Q: What are the sequences, and how does the starting design sit?

A: The target is SarZ, a bacterial transcriptional regulator: MPNFKDNQPIPLDDHLCFSLYATSRAIQKLYHGGLSECKLTYPQYLVLVALYEHQELTVKKLGALLSLDSGTLTPLLKRLENEGLLTRNRSKSDERVVNVHLTDAGVAKREEANNLPEILVEKSGLSEAEWNQLENLSNKLYENISK

The starting binder is an antibody Fv: VH: DVQLQESGPSLVKPSQTLSLTCSVTGDSGGIGKLSWIRKFPGNRLEYMGYVLFGVMIYYNPSLKSRISITRDTSKNQYYLDLNSVTTEDTATYYCANKRLKYWGQGTLVTVSA VL: DIVLTQSPATLSVTPGNSVSLSCRASQSIDTDVHWYQQKSHESPRLLIKYTENLVSGIPSRFRGRGRGTRFRLSINSVETEDFGMYFCQQSLELPLTFGGGTKLEIK

Computed backbone of the complex, before any changes:
Amino acid sequence: MPNFKDNQPIPLDDHLCFSLYATSRAIQKLYHGGLSECKLTYPQYLVLVALYEHQELTVKKLGALLSLDSGTLTPLLKRLENEGLLTRNRSKSDERVVNVHLTDAGVAKREEANNLPEILVEKSGLSEAEWNQLENLSNKLYENISK
Amino acid sequence: DVQLQESGPSLVKPSQTLSLTCSVTGDSGGIGKLSWIRKFPGNRLEYMGYVLFGVMIYYNPSLKSRISITRDTSKNQYYLDLNSVTTEDTATYYCANKRLKYWGQGTLVTVSA
Amino acid sequence: DIVLTQSPATLSVTPGNSVSLSCRASQSIDTDVHWYQQKSHESPRLLIKYTENLVSGIPSRFRGRGRGTRFRLSINSVETEDFGMYFCQQSLELPLTFGGGTKLEIK
């Protein structure tokens, strides 16, 4: 419907975007037990995952990678730094750039939580083929809409 | 950055088992899916299989009775075993991650009497 | 398995000229094709994901296009560092499969 006054709303169950949102929340609930044992929230877990993988990232690159704005990311990083899991340092070449990297404690914390993806695989009910299809379609969608 | 490096013998006799190691450095232990790919003489590439987090494994059906892909979480190493090799298994072997974005340098394995 | 057929097998070009490399799939793979460059004694280097999405750090002279069963990689104004092997790869189904490659060489 081109006119919003006459537009029939699409039912919630037909929104792919809601389906993806709901699935993401269900995954976070599934992880809750393991994250509570490690004393991490899911956003904190994702920060550790990203920094473990890339070793060092600027705050800007980390925000882009995780799709988090500065209002969400900065308090998150401050809390992790206060817990001794990462450090933030201004770049020597450009003081506007803040670099973030894991401490040894941050590395250990990431490794303590390393089994969370295994829980998803075990509980997903997906075959090898279905997992490949989901991974491929998710990445394809992301790559096409992020450009 | 993640760096991948294959290692193992460069010469294997027919009927033996080809055994290779993929060592991961840089982002130690952060790889979820580790794939093995080989390149035959003549530039034909073959996807051999993967291990995902140590819990999900895929083997190319062309190899499934002969191939084993495993992970040693304590050493951040991944292993490829290919049993009962013939001269047709002569190839350069690669490990790769991140949907084949990052590849090791490759190691040539020759199967010869 | 999905078969990818690349043509030509070898393509000779003078630096500065433009080229186009072909990849044909045995069945529709929609846009699920990726392109790699491999120079002598190097590992494959990912250039393009999902037909047209240029990987960060890859020069803009590389461009992909296609859909279904027919795909092309174009290189505008070929440079001397572009010579080497080029492979297409599909991600729609396991096993992942590769084309036989096109060798880009100096004329």
């Amino acid at each position: 419907m081109p006119n919003f006054k006459d537009n029939q709303p699409i039912p919630l169950d037909d929104h792919l975007c809601f389906s993806l949102y709901a699935t993401s929340r269900a995954i976070q609930k599934l992880y809750h037990g393991g994250l509570s044992e490690c004393k991490l929230t899911y956003p904190q877990y994702l920060v550790l995952v990203a920094l473990y993988e890339h070793q060092e990232l600027t705050v800007k690159k980390l925000g882009a990678l995780l799709s988090l704005d500065s209002g969400t990311l900065t308090p998150l990083l401050k809390r992790l730094e206060n817990e001794g899991l990462l450090t933030r340092n201004r770049s020597k070449s450009d003081e506007r750039v803040v670099n973030v990297h894991l401490t040894d404690a941050g590395v250990a914390k990431r490794e303590e939580a390393n089994n969370l993806p295994e829980i998803l695989v075990e509980k997903s009910g997906l075959s090898e083929a279905e997992w490949n299809q989901l991974e491929n379609l998710s990445n394809k969608l992301y790559e096409n809409i992020s450009k | 950055d993640v760096q991948l490096q294959e290692s193992g013998p460069s010469l294997v006799k027919p009927s033996q088992t080809l055994s290779l190691t993929c060592s991961v450095t840089g982002d130690s232990g952060g790889i979820g899916k580790l794939s093995w790919i080989r390149k035959f003489p003549g530039n034909r590439l073959e996807y051999m299989g993967y291990v995902l987090f140590g819990v999900m494994i895929y083997y190319n059906p062309s190899l499934k009775s002969r191939i084993s892909i495993t992970r040693d979480t304590s050493k951040n190493q991944y292993y490829l075993d290919l049993n009962s090799v013939t001269t047709e298994d002569t190839a350069t072997y690669y490990c790769a991650n991140k949907r084949l974005k990052y590849w090791g340098q490759g190691t040539l394995v020759t199967v010869s009497a | 398995d999905i078969v990818l057929t690349q043509s030509p097998a070898t393509l000779s070009v003078t630096p500065g000229n433009s080229v186009s490399l072909s990849c044909r799939a045995s069945q529709s793979i929609d846009t699920d094709v990726h392109w790699y460059q491999q120079k002598s004694h190097e590992s494959p280097r990912l250039l393009i994901k999902y037909t047209e999405n240029l990987v960060s750090g890859i020069p803009s002279r590389f461009r992909g296009r296609g859909r279904g069963t027919r795909f092309r990689l174009s290189i505008n104004s070929v440079e001397t560092e572009d010579f080497g092997m080029y492979f297409c790869q599909q991600s729609l189904e396991l096993p992942l499969t590769f084309g036989g490659g096109t060798k880009l060489e100096i004329k």

All structures and binding effects here are computed, not measured, and may be mistaken. Each chain is numbered sequentially; residues marked heavy or light are the binder's, and the rest are the target's.

In CDR-H2, heavy L52, F53, V55 and M56 cover a largely hydrophobic helical patch around P117, V121 and W131. The light chain meets a polar helix face, with light Y50 against N136, N139, K140 and E143, and light D30 and D32 pairing with K140.

Q: Do heavy S28Y and light N53Y make a stronger binder?

A: Yes, stronger by prediction, and this becomes the running best. Light Y53 keeps the asparagine's hydrogen bond to N144 and adds packing on E143 and N144. Heavy Y28 reaches Y52 and Q55, where serine made no steady contact. Either ring could be responsible.

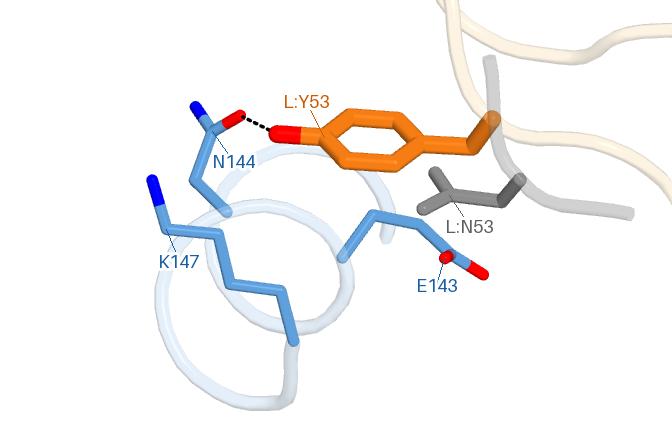
Light N53Y beside E143, N144 and K147, with the old side chain gray, the new one orange and target residues blue. Only one of the repeated predictions is pictured each time, with dashes for its possible hydrogen bonds; some don't hold up in repeat predictions, and the text doesn't count them.

Q: How does heavy L52F with light S91R rank against the running best?

A: Below it in the predictions. Heavy F52 covers V121 and W131 as leucine did, while light R91 bonds to N136 through its backbone instead of its side chain. Heavy V55 loses E122, so the added bulk may disturb the fit.

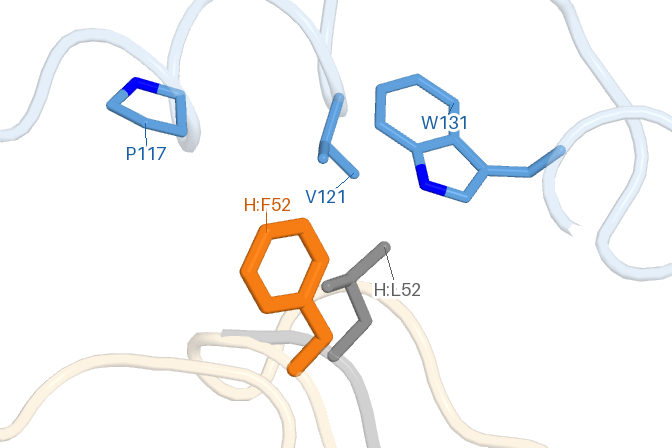
Heavy L52F among P117, V121 and W131.

Q: Which way do heavy G29R, light Y53F and light E93G push binding?

A: Predicted binding stays about level, so none is kept. Without the hydroxyl, light F53 loses the N144 hydrogen bond, but it packs on E143, N144 and K147. Heavy R29 gains Y52 as heavy Y28 loses it, and light position 93 remains peripheral. Gains and losses may cancel.

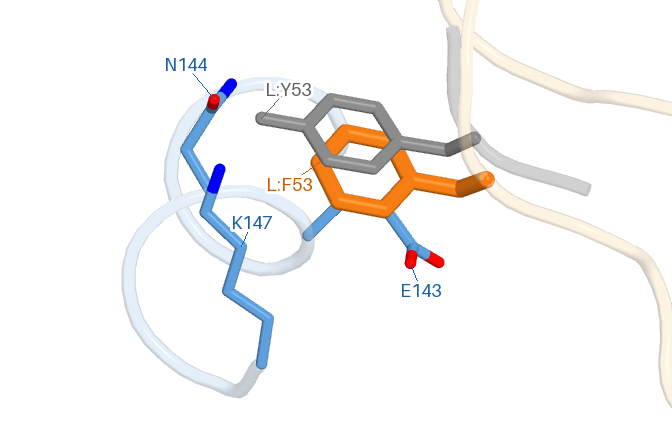
Light Y53F beside E143, N144 and K147.

Q: Suppose heavy I57Y, light Y50L and light S91A are present. Is the binder poorer?

A: Yes, it is predicted to be far poorer. Leucine and alanine lack the hydroxyls that bonded to N136, and light D32 lets go of it too. Heavy position 57 only grazes E128 either way, so the abandoned N136 is the likelier cause.

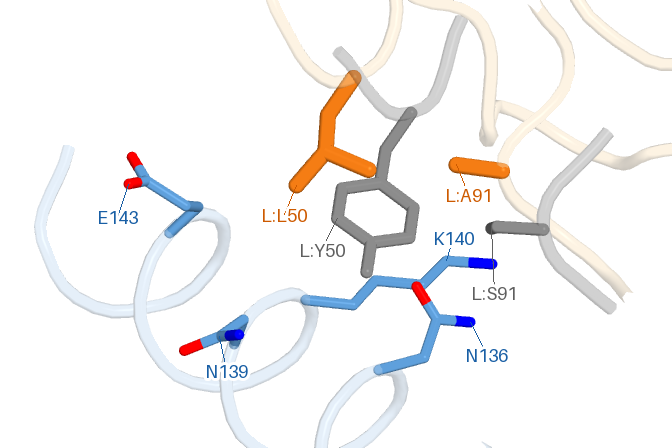
Light Y50L and S91A with N136, N139, K140 and E143.

Q: Is the variant with heavy Y28A, heavy F53S and light Y53L stronger?

A: No, it is computed to be much weaker. Serine gives up heavy F53's packing on P117, E118 and V121, plausibly uncovering the hydrophobic patch. Light L53 loses N144, and heavy A28 keeps Y52 but not Q55.

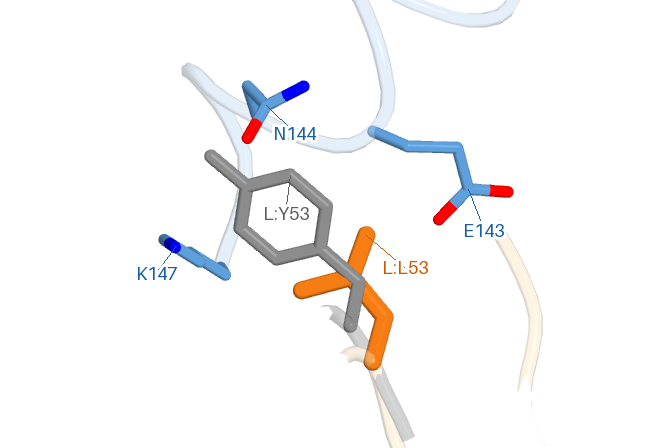
Light Y53L beside E143, N144 and K147.

Q: Where do light Y53S, E93R and L96F place the design?

A: Far below the running best, with no reliable pose predicted. Serine is probably too short to replace the ring on E143 and N144. Light E93 and L96 only brushed N132, though larger replacements could interfere.

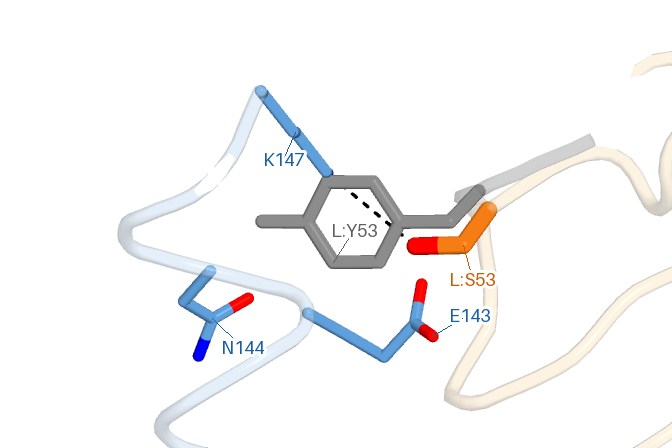
Light Y53S near E143, N144 and K147.

Q: In which direction do heavy L52V and light Y50P move binding?

A: Sharply downward in the model, which finds no convincing placement. Valine shortens a side chain that rested on V121 and W131. Proline removes the ring and hydroxyl serving N136, and may distort the loop.

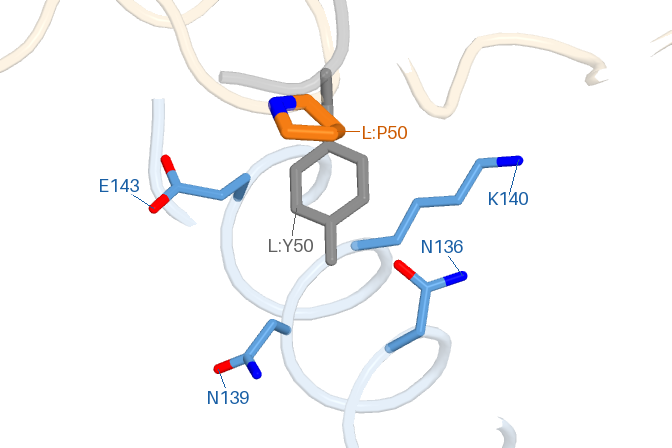
Light Y50P laid onto the earlier design's pose, with N136, N139, K140 and E143.

Q: Would heavy D27E, light D32N and light L94F make a poorer binder?

A: Yes, a poorer one is expected. Neutral light N32 still bonds to N136 but loses the salt bridge and packing with K140, suggesting the charge matters. Heavy E27 shifts from E53 to H54, and light F94 stays on N132.

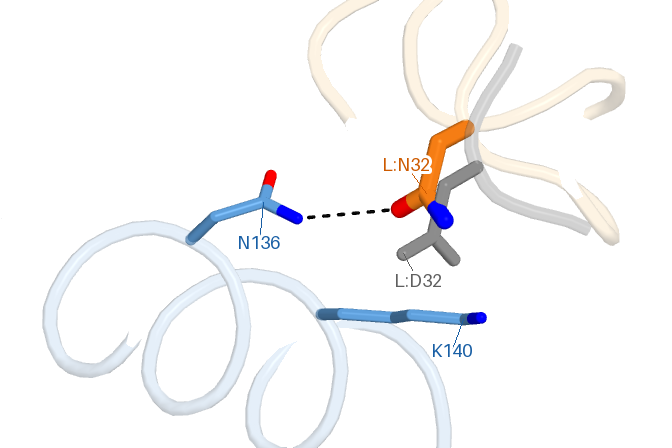
Light D32N with N136 and K140.

Q: Do light T31Y and Y53E strengthen binding?

A: No, predicted binding is far weaker, and the pose is uncertain. Glutamate replaces a ring packed on E143 with a like charge, which may repel it. Light T31 only skimmed K140, so that mutation's part is unclear.

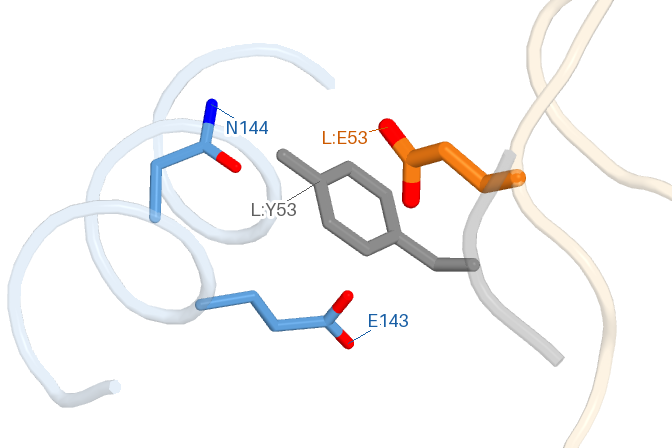
Light Y53E near E143 and N144.

Q: How do heavy D27Q, heavy K98S and light S91N compare with the running best?

A: They rank above it in the predictions, and all are carried forward. Light N91 bonds to N136 through both backbone and side chain, and amides suit each other because each can donate and accept. The heavy mutations give up packing and a salt bridge with E53, so light N91 is the apparent gain, though it is not tested alone.

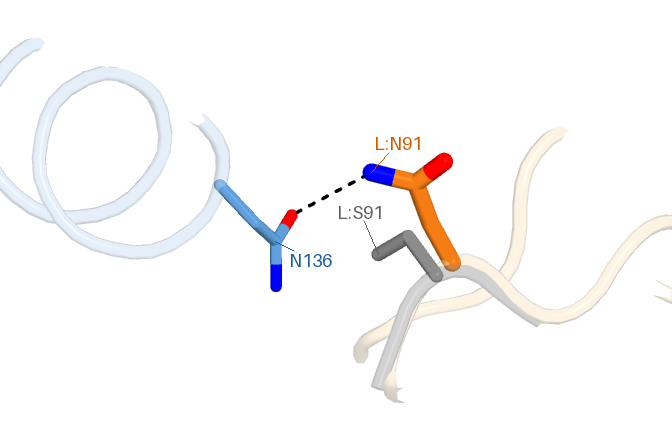
Light S91N beside N136.

Q: What do heavy F53I, heavy R99L and light Y50N do to binding?

A: They drive it steeply down in the model, leaving no trustworthy pose. The rings over V121 and N136 both go, and leucine cannot supply heavy R99's hydrogen bond to N139. Any of these could be responsible.

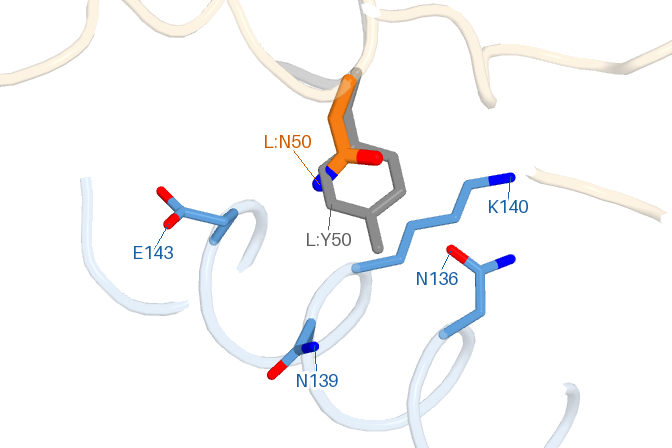
Light Y50N laid onto the earlier design's pose, with N136, N139, K140 and E143.

Q: Suppose the design has heavy Y28S, L52K and M56L. Does binding suffer?

A: Yes, severely by prediction, and no dependable pose emerges. Lysine brings a charge to where leucine met V121 and W131, which is probably costly. Branched heavy L56 may fit that patch less well than flexible methionine, and heavy S28 gives up the ring on Y52 and Q55.

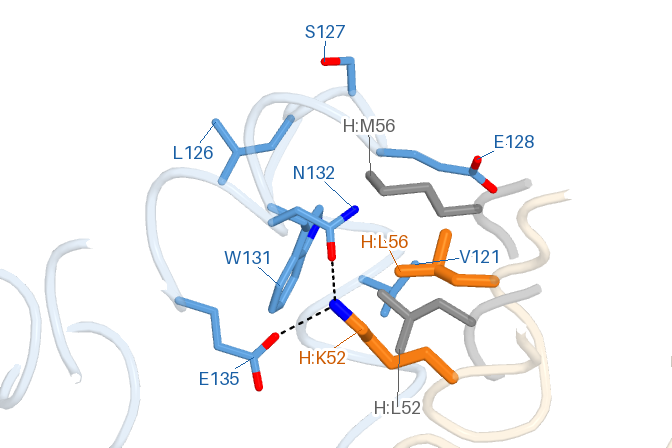
Heavy M56L and L52K with V121, L126, S127, E128, W131, N132 and E135.

Q: Do heavy Y28S, G29V and V55I give a stronger binder?

A: Yes, modelled binding improves, making this the running best. Heavy S28 hydrogen-bonds to Y52, so the tyrosine is dispensable here, and heavy V29 packs on Y52 and E53 where glycine hardly reached. Heavy I55 keeps valine's partners, E118, V121 and E122, perhaps filling the space better.

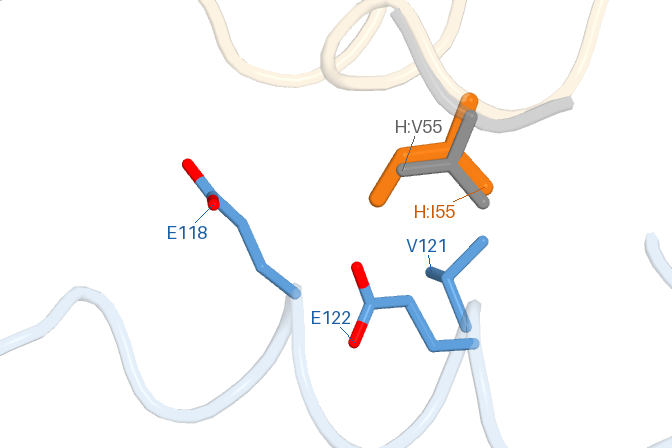
Heavy V55I against E118, V121 and E122.

Q: Where does light Y50E with light L94I rank?

A: Far below the running best in the predictions, without a credible pose. Glutamate removes the ring spanning N136 to E143 and brings negative charge near E143. That seems more disruptive than reshaping the leucine on N132.

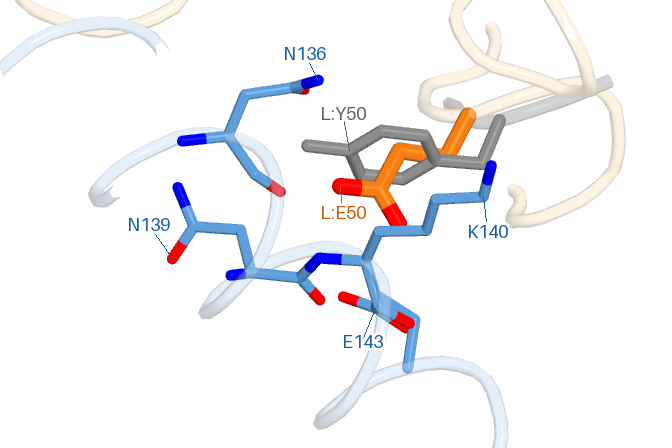
Light Y50E laid onto the earlier design's pose, with N136, N139, K140 and E143.

Q: Which way do heavy Y50R, heavy Y58G and light Y50R push binding?

A: Far downward, as computed. Heavy R50 forms a salt bridge with E128, and light R50 with E143. However, light R50 abandons N136 and N139, and heavy G58 loses the tyrosine's packing on E128. The new charge pairs apparently cannot make up for the rings.

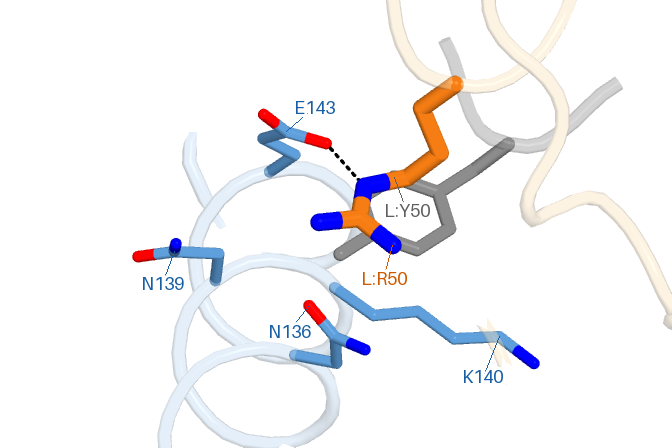
Light Y50R with N136, N139, K140 and E143.

Q: Would heavy R99L, light L92V and light L94V leave the binder poorer?

A: Yes, much poorer by prediction. Heavy L99 loses the hydrogen bond to N139, and the shorter light V94 no longer packs on N132. Light position 92 remains marginal. Heavy V29 also slips off Y52 and E53, hinting at a wider shift.

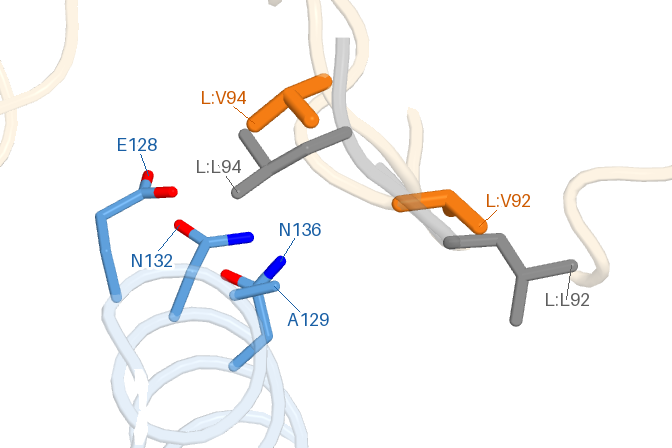
Light L94V and L92V near E128, A129, N132 and N136.

Q: Which design is best overall?

A: The one from round 13, predicted to bind far better than the start: VH: DVQLQESGPSLVKPSQTLSLTCSVTGQSVGIGKLSWIRKFPGNRLEYMGYVLFGIMIYYNPSLKSRISITRDTSKNQYYLDLNSVTTEDTATYYCANSRLKYWGQGTLVTVSA VL: DIVLTQSPATLSVTPGNSVSLSCRASQSIDTDVHWYQQKSHESPRLLIKYTEYLVSGIPSRFRGRGRGTRFRLSINSVETEDFGMYFCQQNLELPLTFGGGTKLEIK

It carries heavy D27Q, G29V, V55I and K98S with light N53Y and S91N, and its modelled interface is confident.

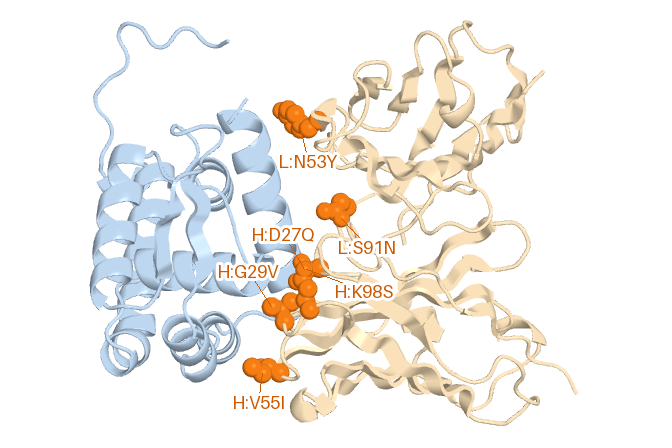
The whole final complex, with the target pale blue, the binder pale orange and side chains that differ from the start as orange spheres.

Q: What does this target want from a binder?

A: The mutations come in groups, so individual roles are inferred. Around V121 and W131, the predictions favor hydrophobic cover from heavy L52, F53, I55 and M56, with heavy S28 and V29 meeting Y52 nearby.

On the polar helix, they favor rings and hydrogen bonds: light Y50 and N91 at N136, heavy R99 at N139, and an aromatic at light 53 over E143. Light L94 packs on N132, while opposite charges pair light D30 and D32 with K140, heavy K33 with E135, and light K49 with E143.

They disfavor replacing light Y50, resizing or charging heavy L52, removing the rings at heavy 53 or light 53, and losing heavy R99 or light D32's charge. Acidic side chains beside E143 also look best avoided.